# Side-chain edits in a minibinder against DNA protection during starvation protein

The target was DNA protection during starvation protein.

Target sequence: MGQKGKEISKLDHKWLLNELNKAYAFEWVVHYYASLAANIVSGLRTPVYQKIFEEAAEGELGHANRLAKRIAELGGEPPQTMAEIEKIAGFGKVNFPKNRSNIKGFIEVLIRMERHAIELYNDLSIKTHGKDIVTHELAEDLLAEEVAEEEEYENMLFFYDDEQFRGAAHDLDNIYIFGV

Starting binder sequence: NAADALLAELDREDITDEELQALIRHLRFLNAMAKFMKARGGKPSYIQPIKDGMADTMRQINALREELRRQ

Modelled complex:
């Protein structure tokens, strides 16, 4: 791709492409599970949380696309199959609550994935610092976004654990509401 | 906001209908969450669905209030 843009990277390109592919694969895994969460949540609060999880899934797809652009700039390609994505991401088993109206449980799963992303981008940011400014800036930007996302989920969880609001959090799971 | 005004009005009423009570608790939950997340600098794209849910809940509350008044 860009000859001079590749030359200013002081890192082994094979190693760097492997690290970027891990991040790319993980972002696709998070994109999938956030999308799945949006499609299977139930109960009175479904319209609220379906939209939130859809927005989260779109954000993770955006992260994957930014990583793919950097991979291409370095002369690489992202993982070519879904089987490779699952293997390379290496996150492990994801289990959403069997009770699909347990919104707290969905958020708890998603926040674990956000925390994994934070660790991943923090490590990448440290290892690229002073060696590949373009990749370091990307890693730092993505890290900041994941830290902010963790806080978003923590703030949502706060109200599920607050005794003042616990009844409201689970009310109406089985009650018909007006509108669709 | 409109949710604060409606909740204040409802606090002055002796409400016994269980479905209406549950809708009021739901509105109170969403209203508090929207305010908290906004105060914490939360993303507008996460706050807006909560606000939309508040508006829908207020419509449901008022529809049920009208239905109960006719009984």
């Amino acid at each position: 791709m860009g000859q001079k843009g590749k030359e200013i990277s002081k890192l082994d390109h094979k190693w760097l492409l492997n690290e970027l592919n891990k991040a790319y694969a993980f972002e696709w895994v998070v994109h999938y599970y956030a999308s799945l969460a949006a499609n299977i949540v139930s109960g009175l609060r479904t319209p609220v949380y379906q939209k939130i999880f859809e927005e989260a899934a779109e954000g993770e797809l955006g992260h994957a696309n930014r990583l793919a652009k950097r991979i291409a700039e370095l002369g690489g390609e992202p993982p070519q199959t879904m089987a490779e994505i699952e293997k390379i991401a290496g996150f492990g088993k994801v289990n959403f609550p069997k009770n699909r109206s347990n919104i707290k449980g969905f958020i708890e799963v998603l926040i674990r994935m956000e925390r994994h992303a934070i660790e991943l981008y923090n490590d990448l940011s440290i290892k690229t610092h002073g060696k590949d400014i373009v990749t370091h800036e990307l890693a730092e930007d993505l890290l900041a976004e994941e830290v902010a996302e963790e806080e978003e989920y923590e703030n949502m969880l706060f109200f599920y654990d607050d005794e003042q609001f616990r009844g409201a959090a689970h009310d109406l799971d089985n009650i018909y509401i007006f509108g669709v | 906001n409109a949710a604060d005004a409606l909740l204040a009005e409802l606090d002055r009423e002796d409400i016994t209908d269980e479905e209406l009570q549950a809708l009021i608790r739901h509105l109170r939950f969403l209203n508090a969450m929207a305010k908290f997340m906004k105060a914490r600098g939360g993303k507008p794209s996460y706050i807006q669905p909560i606000k939309d849910g508040m508006a829908d809940t207020m419509r449901q509350i008022n529809a049920l209030r009208e239905e109960l008044r006719r009984q």

Nothing was measured in the laboratory, and every structure and outcome described here is a computational prediction.

## 1. Phe36→Tyr

Predicted affinity rose with Phe36→Tyr in the binder's second helix, and this mutant replaced the starting design as the reference. Tyrosine lay against the target's Asn155, Phe158 and Phe159, just as phenylalanine had. Its hydroxyl may suit the polar edge of this aromatic patch, but no new contact explained the gain.

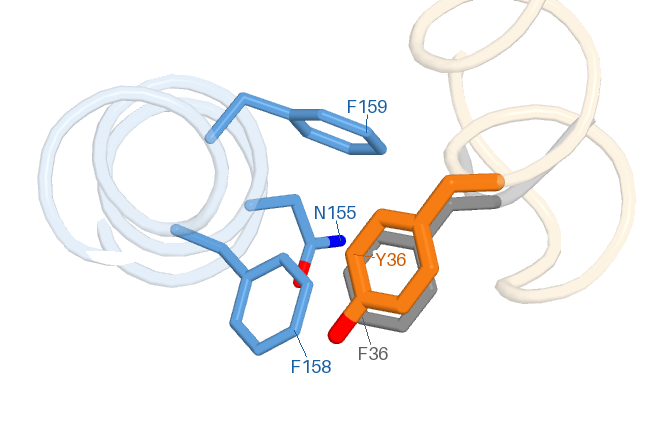
Phe36→Tyr beside the target's Asn155, Phe158 and Phe159, with the old side chain in gray, the new one in orange and target residues in blue. The close-ups each come from a single predicted structure, whose polar contacts are dashed; the text goes by what most predictions agree on, which may be fewer bonds.

## 2. Met37→Phe

Met37→Phe, one position further along, was predicted to destabilize the complex severely and was discarded. The ring kept methionine's contact with the target's Met156 and also reached Asn155. However, the binder's Arg40 lost its salt bridge to the target's Glu151, and its Leu30 left the target's Val48. A rigid ring probably displaced neighbours that flexible methionine had accommodated.

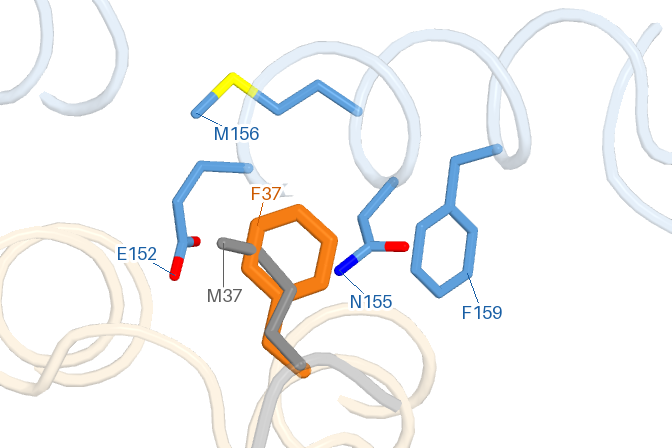
Met37→Phe with the target's Glu152, Asn155, Met156 and Phe159.

## 3. Tyr36→Asn

With Tyr36→Asn, the modelled interface deteriorated sharply, so tyrosine stayed. Asparagine formed a hydrogen bond to the target's Asn155 and still touched Phe159, but no longer reached Phe158. The small amide was apparently a poor substitute for a ring covering this largely hydrophobic surface.

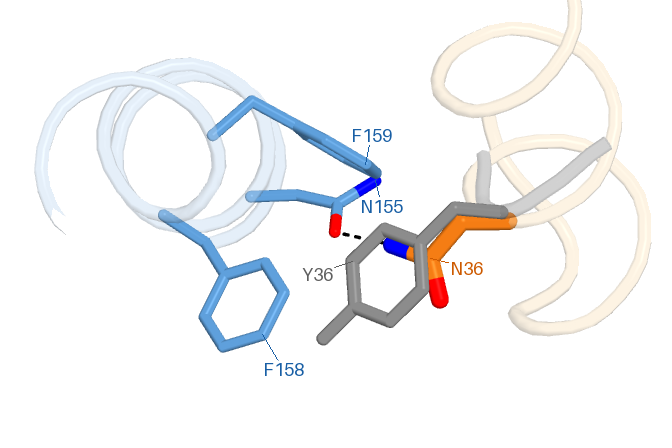
Tyr36→Asn with the target's Asn155, Phe158 and Phe159.

## 4. Gly41→Ser

Gly41→Ser, in the loop between the binder's second and third helices, was predicted to diminish binding greatly and was not kept. Serine hydrogen-bonded to the target's Glu152, which glycine had only grazed. Meanwhile, the binder's Arg40 and Lys43 lost their salt bridges to the target's Glu151 and Glu149, respectively, and the backbone hydrogen bond between Lys43 and Glu152 disappeared. Glycine may permit a turn that positions both charged side chains.

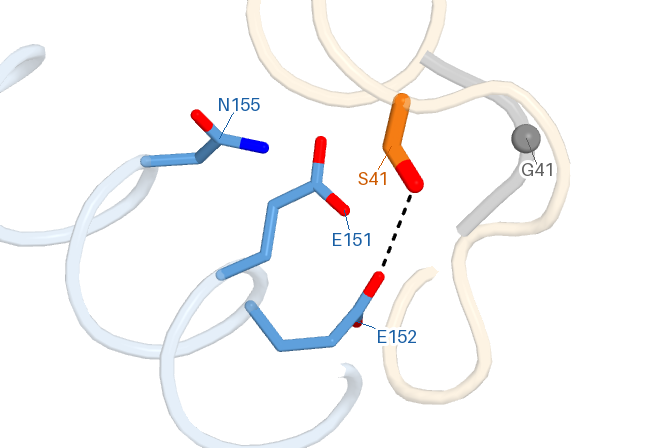
Gly41→Ser with the target's Glu151, Glu152 and Asn155.

## 5. Arg25→Leu and Pro49→Ile

The mutant carrying Arg25→Leu and Pro49→Ile was expected to be a much stronger binder and became the reference. In the second helix, Leu25 kept arginine's contact with the target's Ala168 and added Leu172. In the third, Ile49 kept proline's contacts with the target's Lys51 and Ile52 and added Val48. The binder's Phe29 also shifted toward the target's Leu172, away from Arg45 and Tyr160. Both edits extended hydrophobic contact, a plausible source of the gain, but their shares could not be separated.

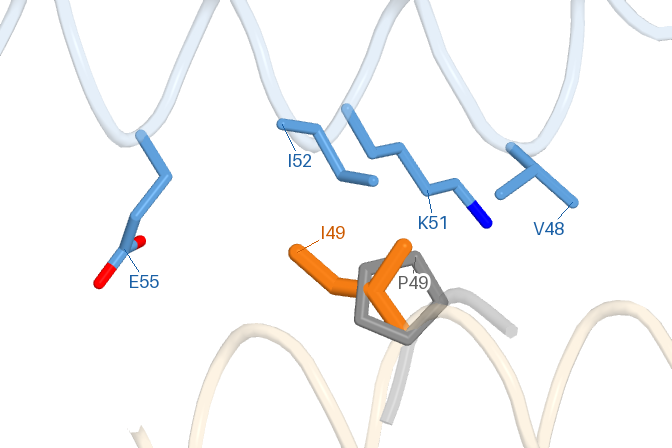
Pro49→Ile with the target's Val48, Lys51, Ile52 and Glu55.

## 6. Tyr46→Lys

Predicted affinity fell after Tyr46→Lys in the third helix, and the reference stood. Tyrosine had rested against the target's Ile52, Glu55, Glu152 and Met156 while hydrogen-bonding to Glu149. Lysine reached the same residues and formed salt bridges with Glu55 and Glu149. Despite the matching charge, its narrow chain probably filled this partly hydrophobic site less well than the ring.

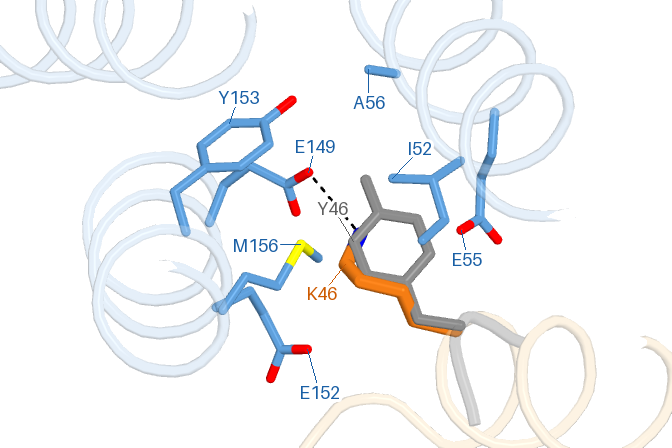
Tyr46→Lys with the target's Ile52, Glu55, Glu149, Glu152 and Met156.

## 7. Arg28→Lys and Gly53→Ala

Together, Arg28→Lys and Gly53→Ala caused a steep drop in predicted affinity, and neither was retained. In the second helix, Lys28 lost arginine's faint contact with the target's Phe165, while in the third, Ala53 only brushed the target's Val48, as glycine had. Elsewhere, the binder's Leu30 lost contact with Val48, and its Lys43 lost the salt bridge to Glu149. The edited residues' own contacts did little to explain so large an effect.

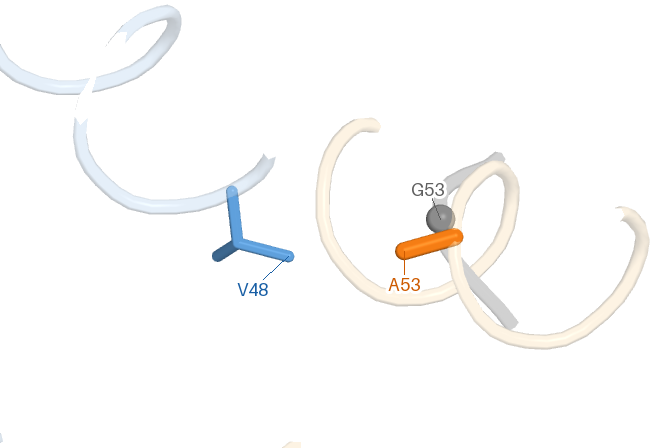
Gly53→Ala beside the target's Val48.

## 8. Arg40→His

Arg40→His, at the end of the second helix, was predicted to destabilize the complex markedly, so arginine remained. It had supplied a salt bridge to the target's Glu151 and a hydrogen bond to Asn155. Histidine, shorter and mostly uncharged at neutral pH, scarcely reached either, suggesting that the position needed length and a positive charge.

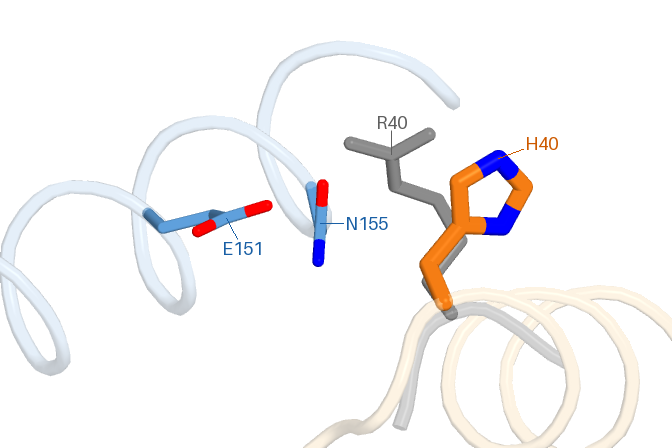
Arg40→His with the target's Glu151 and Asn155.

## 9. Phe29→Ile and Ser45→Asn

Phe29→Ile with Ser45→Asn left predicted affinity essentially unchanged, and the reference was kept. In the second helix, Ile29 still touched the target's Ala169 but exchanged Phe159 and Leu172 for Phe165 and Ala168. In the third, Asn45 lay against the target's Glu55 without serine's hydrogen bond. The hydrophobic patch seemed to accept another nonpolar shape, although opposing effects of the edits could have cancelled.

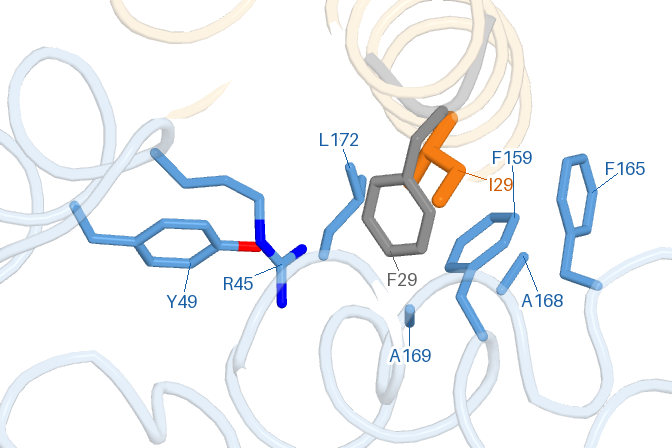
Phe29→Ile with the target's Phe159, Phe165, Ala168, Ala169 and Leu172.

## 10. Ser45→Asn and Ile49→Leu

Combining Ser45→Asn with Ile49→Leu gave what was expected to be a far weaker binder, and the pair was dropped. Asn45 here preserved the hydrogen bond to the target's Glu55. Leu49 touched the target's Lys51 and Ile52 but lost Val48, which proline had also missed. Because Asn45 had appeared in the preceding mutant without a net penalty, leucine's different branching was the likelier cause, though it was not tested alone.

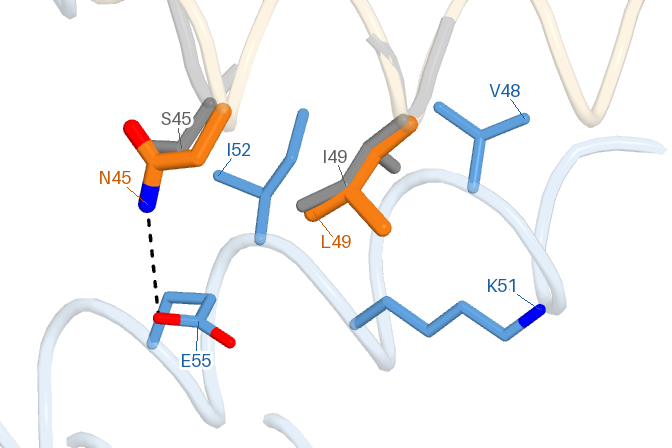
Ile49→Leu and Ser45→Asn with the target's Val48, Lys51, Ile52 and Glu55.

## 11. Tyr36→Leu and Arg40→Leu

The modelled interface deteriorated badly under Tyr36→Leu and Arg40→Leu, leaving the reference in place. Leu36 held on to the target's Phe159 but lost Asn155 and Phe158. Leu40 could form neither the salt bridge to the target's Glu151 nor the hydrogen bond to Asn155. Either loss could have contributed to the decline.

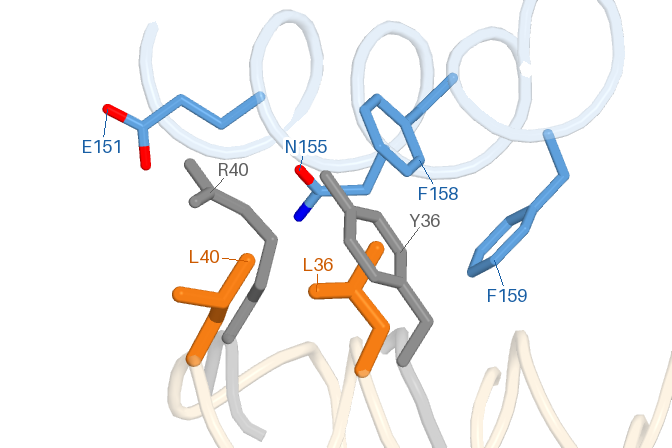
Tyr36→Leu and Arg40→Leu with the target's Glu151, Asn155, Phe158 and Phe159.

## 12. Glu18→Thr and Leu23→Phe

Glu18→Thr and Leu23→Phe, early in the second helix, were predicted to diminish binding and were set aside. Thr18 lost glutamate's marginal contact with the target's Phe178, whereas Phe23 settled against the target's Leu44, which leucine had only skimmed. These small peripheral changes offered no clear explanation.

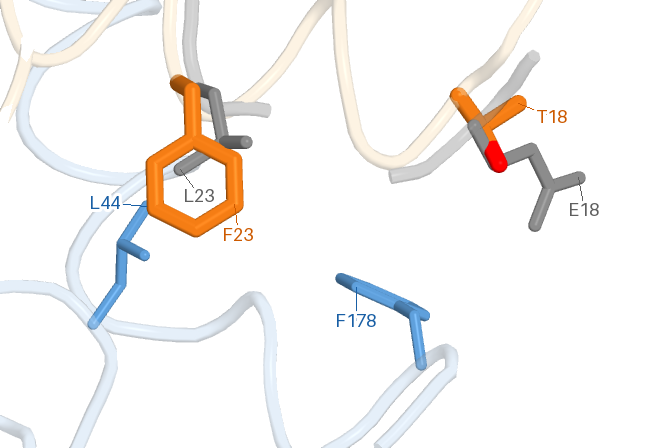
Leu23→Phe and Glu18→Thr with the target's Leu44 and Phe178.

## 13. Leu30→Val and Arg40→Leu

Predicted affinity fell heavily with Leu30→Val and Arg40→Leu, so neither was carried forward. The shorter Val30, midway along the second helix, had almost none of leucine's contact with the target's Val48. Leu40 touched the target's Asn155 but again lacked arginine's polar interactions. The result fitted the earlier Arg40 replacements, although shortening residue 30 may also have mattered.

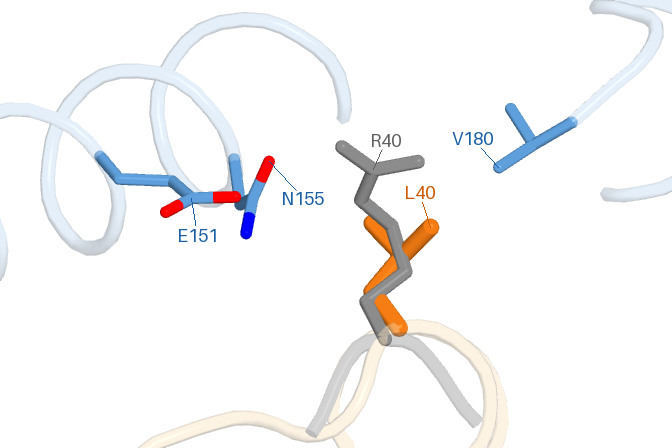
Arg40→Leu with the target's Glu151 and Asn155.

## 14. Glu19→Asp and Met33→Glu

The modelled interface improved with Glu19→Asp and Met33→Glu, both in the second helix, and this mutant became the reference. Asp19 lay against the target's Ile177 instead of Phe178, and the binder's Leu23 also gained contact with Ile177. Glu33 gave up methionine's contact with the target's Met156 but kept Phe159, adding a salt bridge to Arg45 and a hydrogen bond to Tyr49. A carboxylate meeting these polar target groups was an appealing explanation, but neither edit was isolated.

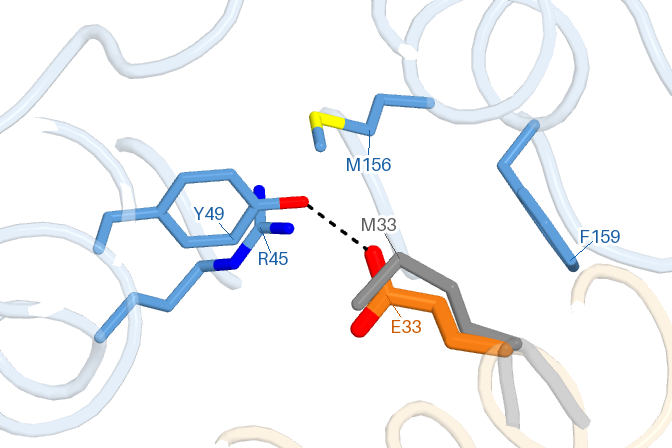
Met33→Glu with the target's Arg45, Tyr49, Met156 and Phe159.

## 15. Asp19→Thr and Tyr36→Leu

Asp19→Thr with Tyr36→Leu was predicted to destabilize the complex, and the reference did not change. Thr19 made only glancing contact with the target's Ile177, which the binder's Leu23 also left. This time Leu36 preserved tyrosine's contacts with the target's Asn155, Phe158 and Phe159, but the binder's Arg40 lost its salt bridge to Glu151. The ring may help to position that arginine, although the edit at residue 19 could also have been responsible for the decline.

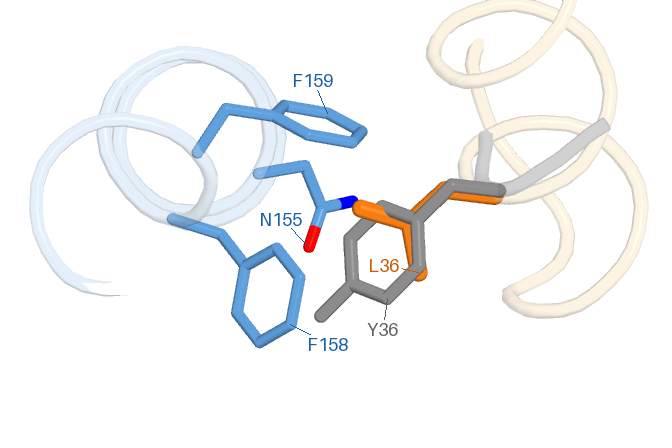
Tyr36→Leu with the target's Asn155, Phe158 and Phe159.

## 16. Leu30→Trp

Leu30→Trp was expected to make a much weaker binder and was rejected. Tryptophan kept leucine's contact with the target's Val48 and spread onto Arg45 and Tyr49, the partners of the binder's Glu33. The salt bridge between Glu33 and Arg45 disappeared, suggesting that the bulky indole crowded this site.

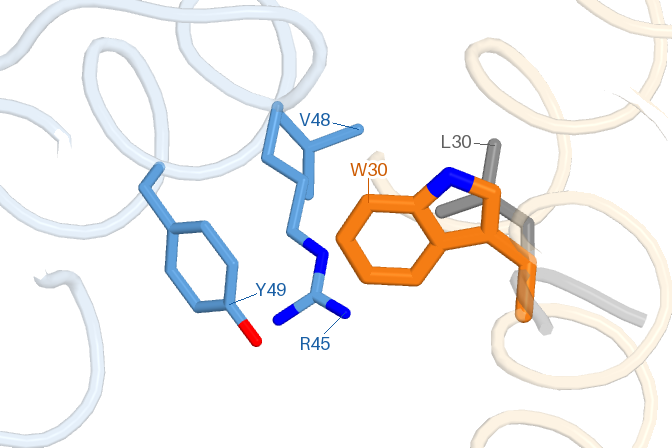
Leu30→Trp with the target's Arg45, Val48 and Tyr49.

## 17. Leu23→Ile and Leu30→Ala

Leu23→Ile and Leu30→Ala were predicted to diminish binding substantially, and both leucines stayed. Ile23 maintained contact with the target's Ile177, but Ala30 no longer reached Val48 or any other target residue consistently. Although the edits were not separated, the valine, tryptophan and alanine mutants together suggested that leucine was the best-fitting size at position 30.

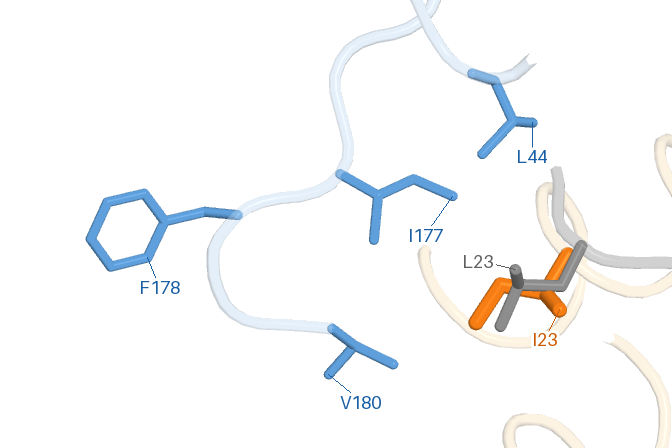
Leu23→Ile with the target's Leu44, Ile177, Phe178 and Val180.

## What the target wants from a binder

The best design was mutant 14, which carried Glu19→Asp, Arg25→Leu, Met33→Glu, Phe36→Tyr and Pro49→Ile. Its interface was confidently modelled, and it was expected to be a much stronger binder than the starting design.

Final binder sequence: NAADALLAELDREDITDEDLQALILHLRFLNAEAKYMKARGGKPSYIQIIKDGMADTMRQINALREELRRQ

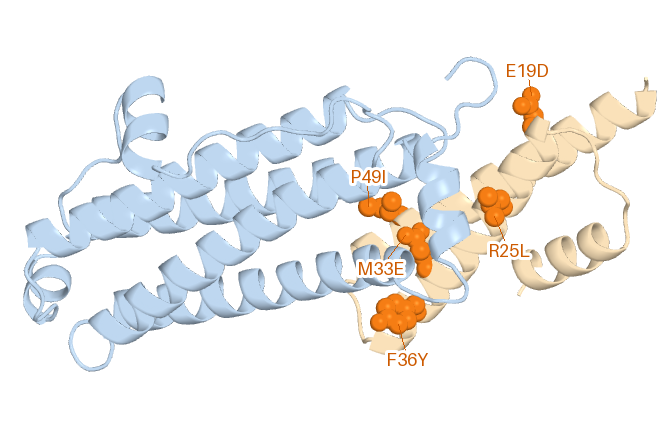
The whole final complex, with the target in pale blue, the binder in pale orange and the side chains that differ from the start as orange spheres.

The predictions favored well-fitted hydrophobic side chains along the binder's second and third helices. These were Leu25 against the target's Ala168 and Leu172, a nonpolar residue at 29 near Phe165 and Ala169, and Leu30 and Ile49 against Val48. Tyrosine was preferred at binder position 36, over the target's Phe158 and Phe159, and at 46, among Ile52, Met156 and the neighbouring glutamates.

Around these, the predictions favored complementary charges: the binder's Arg40 and Lys43 facing the target's Glu151 and Glu149 and, on the evidence of a paired edit, its Glu33 facing the target's Arg45 and Tyr49. They argued against large rings at binder positions 30 and 37, shorter side chains at 30 and 40, serine in place of Gly41, and the loss of either tyrosine ring. New contacts generally brought no predicted benefit when they cost an established salt bridge.